Design review of a minibinder against bacterial ribosomal protein uL23

An arginine on a strand, flanked by an isoleucine and a proline, is the most distinctive residue of this site on uL23, a protein of the large subunit of the bacterial ribosome. The binder is a helical miniprotein of 85 residues. Nothing here is measured: the structures are predictions, and every statement about binding is inferred from them.

Target sequence: MDPHQIIIRPVISEKSYNLIENEGQYTFEVDRRANKNQIKKAVEEAFDVKVKKVNTVNVKSKPKRQGFTRGRTSTWKKAVVKLAEGDRIELFEGV

Starting binder: SKRRVLERLRRSVEEMLASIRSDSPASRELKRKIREMLEVASKRSSVAILKSVFILDVLEVFYGRSPELAVAAIEKHIARLREEQ

This is the structural model for those sequences.
């Protein structure tokens, strides 16, 4: 799978920035079908970095508008990606 | 796959431009820079285009703090795009 099919968007929050500063860990929304190895390769290719570890968790989406939400909940996969020491993703550094 | 990610960038740009309703000098400059980014990025690799999609999410955070911060952030990103040739 291409990186642009696996990596959906950066997760940007106070918590995700604290993870960058304290742990060297970057958070993304990723394709729910992607496994940890696919995510690792996608991040390495997209950002020209080495990935040390990937952790994933499934998260429930908030409905934006009314619709069929009863008995059906959108989920998305969050990946927390630890980079090798010395590697950084500059996209987040402008904050 | 370059076509797909470019279509994604165009949609994200359209959404971002529509969401900026202020007519301040910084907001007008930001809109100009977003359009410039689209033009520059469209001539780069699919990875560079993907990074441009991601920068729009970052700009939304900067804009919430101040429009000037968002302008500074996108200027930096455009400079990186131009260097990748």

At the start, binder helix 3 lies across the site, with Asp57 pairing with that arginine, target Arg9. Binder Arg8 on helix 1 reaches the target backbone, and binder Arg80 on helix 4 meets target Glu90. Each mutant is made from the running best and compared with it.

1. Changing binder Lys51 to Arg, on helix 3, is predicted to be beneficial. Both side chains rest against target Phe47, but arginine adds a hydrogen bond to the backbone of target Ala46, plausibly through its longer reach and extra donors. Binder Arg8 also gains a bond to the backbone of target His4, and binder Val47 now touches target Glu45. The edit is carried forward.

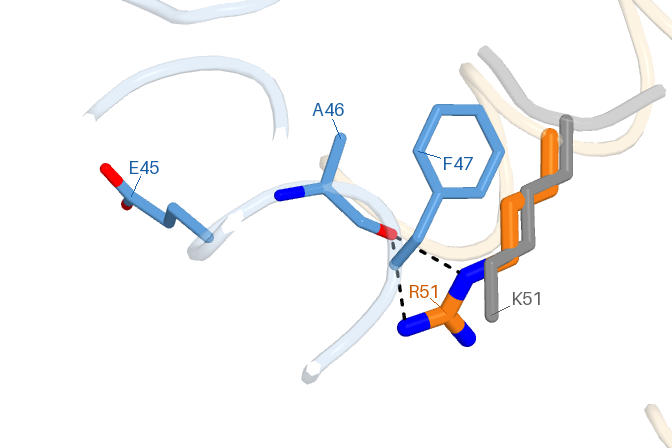
Binder Lys51 to Arg beside target Glu45, Ala46 and Phe47, with the old side chain gray, the new one orange and target residues blue. Throughout, dashed lines are the polar contacts of just the one model drawn; the description keeps to bonds found in a majority of the models.

2. With binder Phe62 to Ile, on helix 3, the modelled interaction gets much stronger. Either residue contacts target Gly94 and Val95, so the contacts alone do not explain the gain. A compact aliphatic group may fit this terminal loop better than a ring. The edit joins the running best.

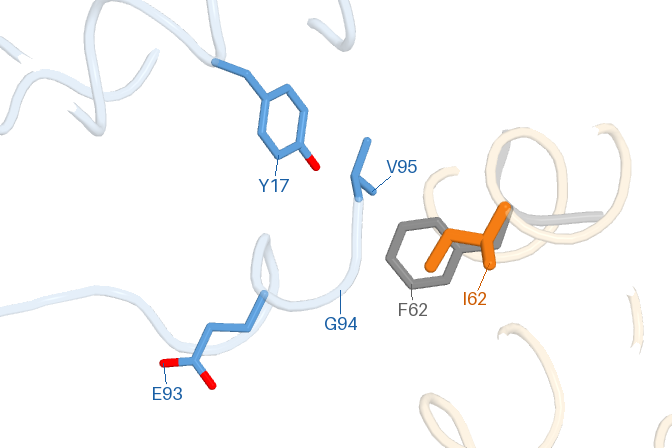
Binder Phe62 to Ile, with target Tyr17, Glu93, Gly94 and Val95.

3. Binder Arg8 to Tyr, on helix 1, is expected to reduce affinity sharply. Tyrosine still hydrogen-bonds to the backbone of target Ile8, leaving no obvious cause. A charged, flexible guanidinium may suit backbone carbonyls better than a hydroxyl on a rigid ring. Arg8 stays.

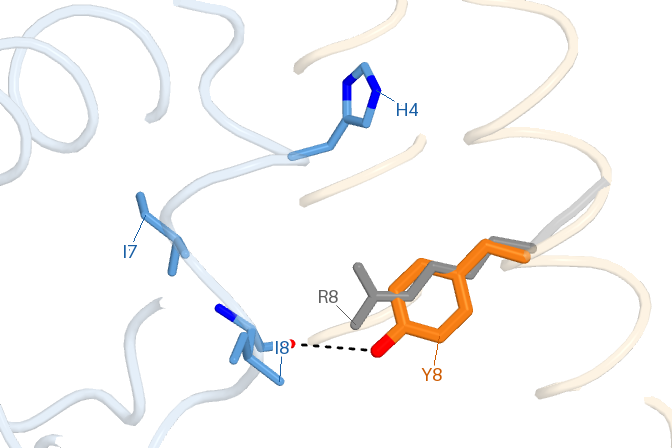
Binder Arg8 to Tyr near target His4, Ile7 and Ile8.

4. The mutant with binder Asp57 to Met, on helix 3, is far less likely to bind, by the model. Aspartate forms a salt bridge with target Arg9 and lies against target Pro10, whereas the mutant cannot be placed reliably. Loss of the charge pair is the likely reason, and the edit is dropped.

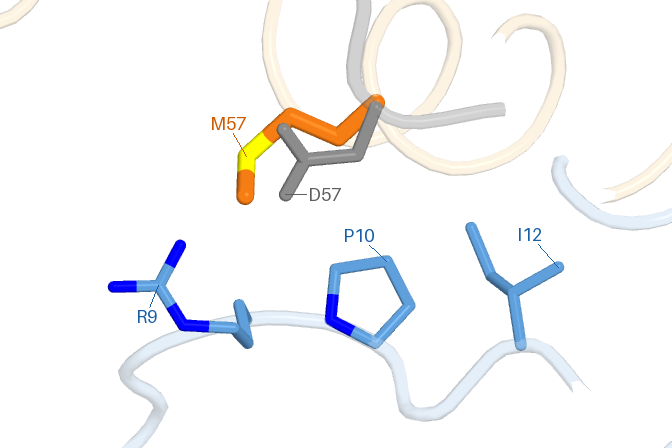
Binder Asp57 to Met, overlaid on the earlier design's pose, with target Arg9, Pro10 and Ile12.

5. Binder Ile55 to Val, on helix 3, underperforms in silico. Contact with target Leu91 persists, and binder Val58 now touches that leucine too, while binder Ser1 loses a backbone hydrogen bond to target His4. Valine, one carbon smaller, may cover the leucine less fully. Ile55 is retained.

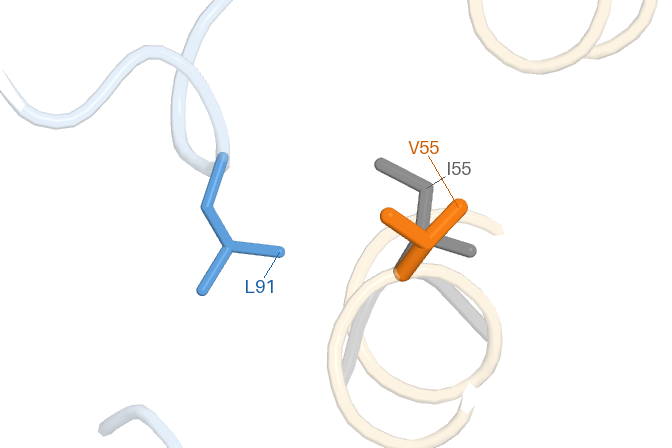
Binder Ile55 to Val next to target Leu91.

6. Binder Phe54 to Thr, midway along helix 3, is predicted to be strongly deleterious. The ring spans target Ile7, Ile8, Arg9, Pro10, Phe47 and Leu91; with threonine, the model finds no dependable arrangement. A small polar side chain probably serves this largely nonpolar patch poorly. The running best is unchanged.

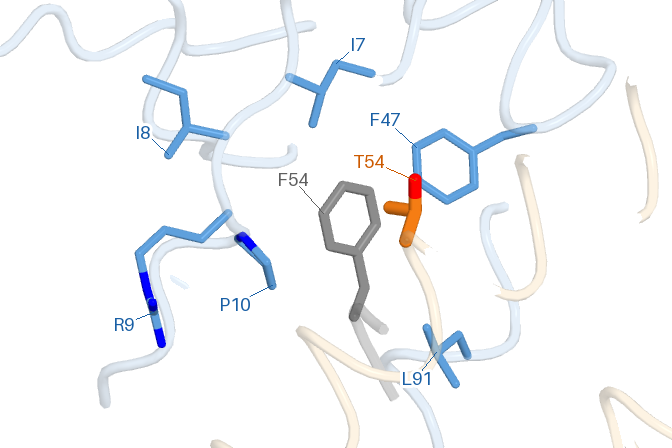
Binder Phe54 to Thr among target Ile7, Ile8, Arg9, Pro10, Phe47 and Leu91.

7. On changing binder Arg51 to Glu, the modelled interaction gets far weaker. Arginine bonds to the backbone of target Ala46 and leans on target Phe47, while the mutant's placement is uncertain. Glutamate cannot donate a hydrogen bond to a carbonyl and may be repelled by this acidic region. The edit is set aside.

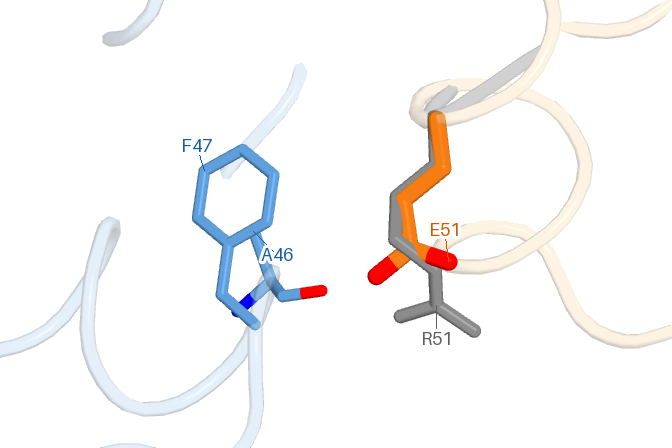
Binder Arg51 to Glu, overlaid on the earlier design's pose, with target Ala46 and Phe47.

8. Binder Val47 to Ile, early in helix 3, is expected to reduce affinity. The side chain keeps target Ala46 but trades target Glu45 for Pro3. Binder Val58 gains target Leu91, and binder Ser1 loses a backbone hydrogen bond to target Asp2. The added bulk may nudge the binder out of position, and Val47 remains.

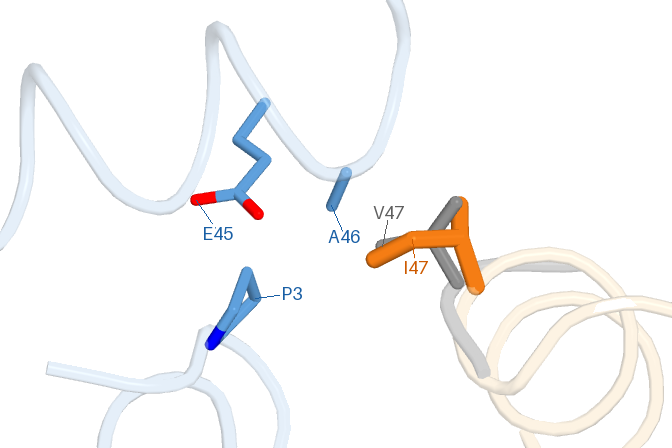
Binder Val47 to Ile, with target Pro3, Glu45 and Ala46.

9. Binder Arg51 to Trp underperforms by a wide margin in silico. Arginine's contacts with target Ala46 and Phe47 give way to a complex too uncertain to read. The bulky indole presumably cannot reproduce the backbone bond made by the slender arginine. The edit is not kept.

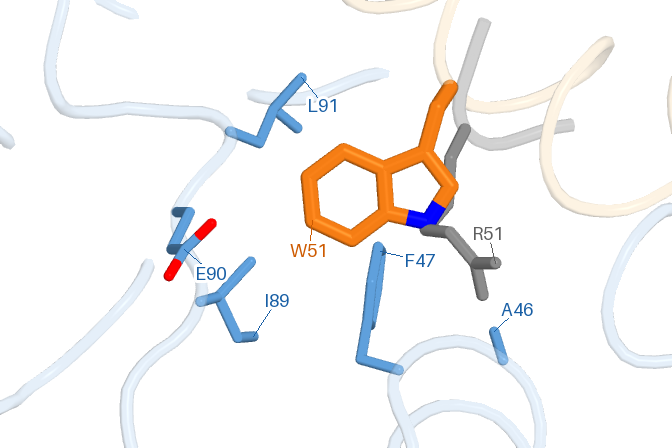
Binder Arg51 to Trp near target Ala46, Phe47, Ile89, Glu90 and Leu91.

10. On helix 4, binder Arg80 to Lys is predicted to be neutral. The salt bridge with target Glu90 survives, although packing against that residue is lost, as is the contact of binder Asp57 with target Pro10. Either positive side chain seems adequate here. The running best keeps Arg80.

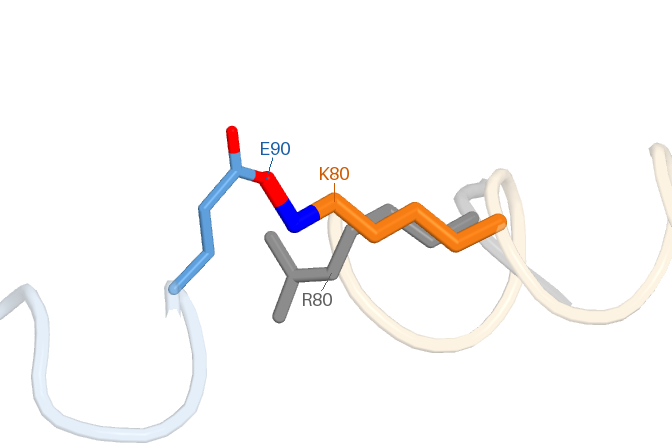
Binder Arg80 to Lys beside target Glu90.

11. By the model, binder Val5 to Ser, on helix 1, makes binding much less likely. Valine sits against target His4, which serine only grazes, and binder Ser1 loses its backbone hydrogen bond to the same histidine. The nonpolar contact may steady this end of the helix. Val5 stays.

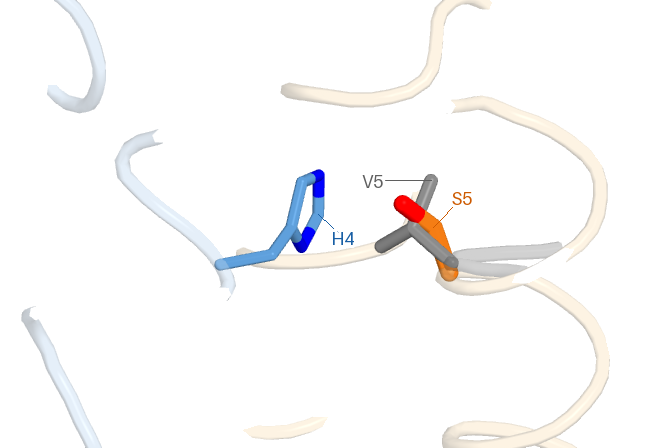
Binder Val5 to Ser next to target His4.

12. Binder Arg51 to Ala is expected to reduce affinity greatly. No trustworthy binding geometry emerges. A methyl group is probably too short to replace arginine against target Phe47, and it cannot hydrogen-bond to target Ala46. The mutant is discarded.

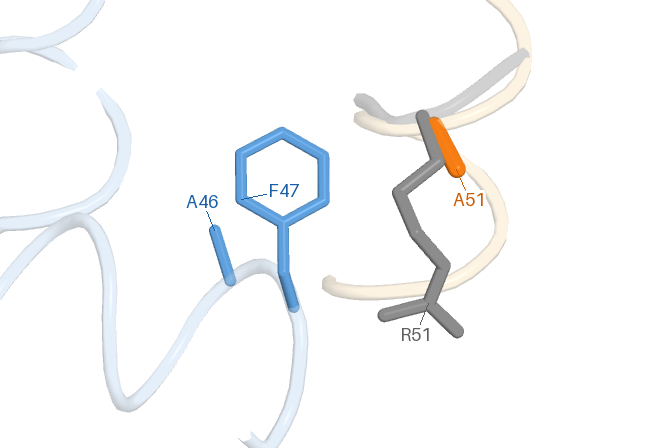
Binder Arg51 to Ala, with target Ala46 and Phe47.

13. With binder Arg51 to Val, the modelled interaction becomes much weaker. Valine still touches target Phe47 but lacks the bond to target Ala46. Binder Val58 gains target Leu91, while binder Ser1 and Asp57 lose target Asp2 and Pro10, respectively. Nonpolar contact alone appears insufficient here, and Arg51 remains.

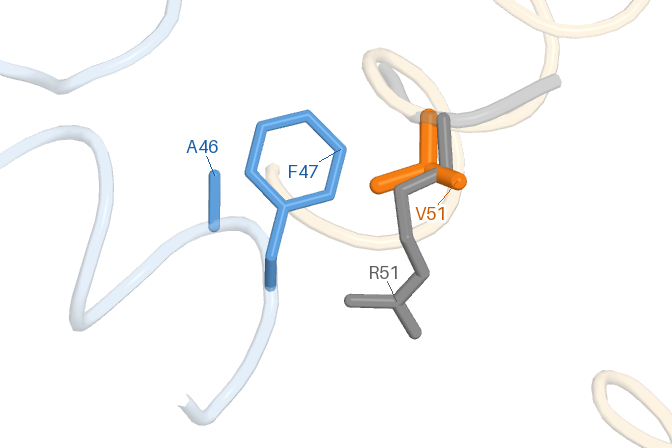
Binder Arg51 to Val beside target Ala46 and Phe47.

14. Changing binder Arg8 to Met is predicted to be highly deleterious. Arginine bonds to the backbone of target Ile8, whereas the mutant has no well-defined docking. Methionine is long and flexible but has no side-chain donor, which may account for the result. The edit is dropped.

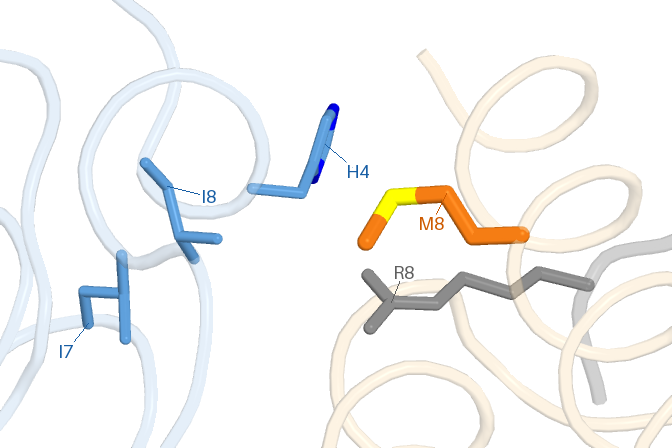
Binder Arg8 to Met, with target His4, Ile7 and Ile8.

15. Binder Arg8 to Gly heavily underperforms the running best in silico. The side chain that reaches target Ile8 is gone, and the model cannot position the binder with confidence. Glycine may also loosen helix 1. Arg8 is retained.

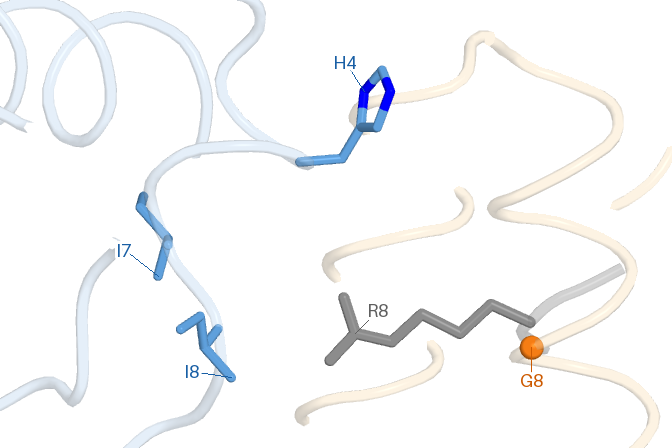
Binder Arg8 to Gly near target His4, Ile7 and Ile8.

16. Binder Phe54 to Ile is expected to enhance affinity. Isoleucine keeps target Arg9, Pro10 and Leu91 but gives up Ile7, Ile8 and Phe47. Binder Leu50 now reaches target Ile7, and binder Arg51 reaches target Leu91, while binder Ser1 loses its bond to target Asp2 and binder Arg80 its packing against target Glu90. A smaller side chain that is still hydrophobic, unlike threonine, may let its neighbours settle closer. The edit is carried forward.

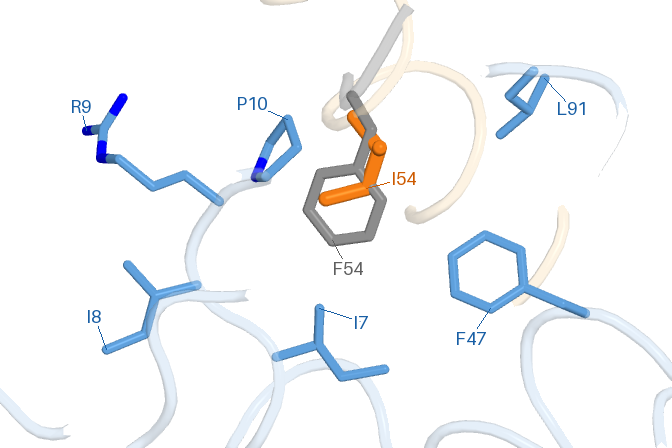
Binder Phe54 to Ile among target Ile7, Ile8, Arg9, Pro10, Phe47 and Leu91.

The best design overall is mutant 16, which combines Lys51 to Arg, Phe62 to Ile and Phe54 to Ile. It far outperforms the start in silico, and its interface is predicted with confidence.

Final binder: SKRRVLERLRRSVEEMLASIRSDSPASRELKRKIREMLEVASKRSSVAILRSVIILDVLEVIYGRSPELAVAAIEKHIARLREEQ

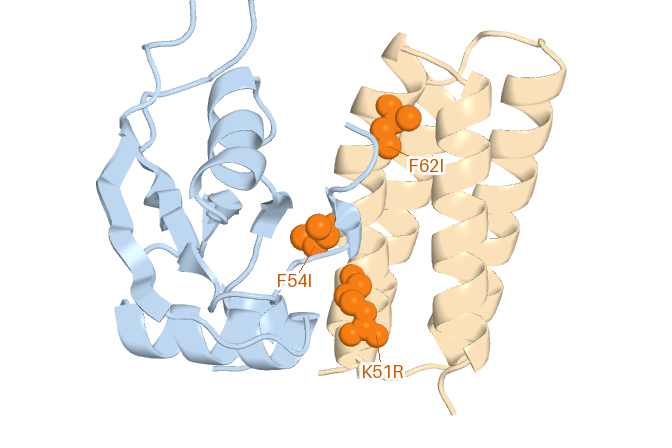
The whole final complex, with the target pale blue, the binder pale orange and side chains that differ from the start as orange spheres.

The predictions favor a binder that lays an aliphatic helix face on this target. Isoleucine is preferred to phenylalanine both at binder position 54, over target Pro10 and Leu91, and at 62, against target Gly94 and Val95. Size preferences are local: binder position 55 does better with isoleucine than valine, and 47 the reverse. On helix 1, binder Val5 supplies nonpolar cover for target His4.

Around that face, the model favors specific polar partners. Binder Arg8 bonds to the backbone of target His4, Ile7 and Ile8, and binder Arg51 to that of target Ala46; every alternative tried at either position is predicted to bind less well. Binder position 57 appears to need an acid opposite target Arg9, while 80 accepts arginine or lysine opposite target Glu90. The changes to avoid, by these predictions, are replacing either backbone-binding arginine, removing the charge at binder position 57, and putting small polar residues at binder positions 5 or 54.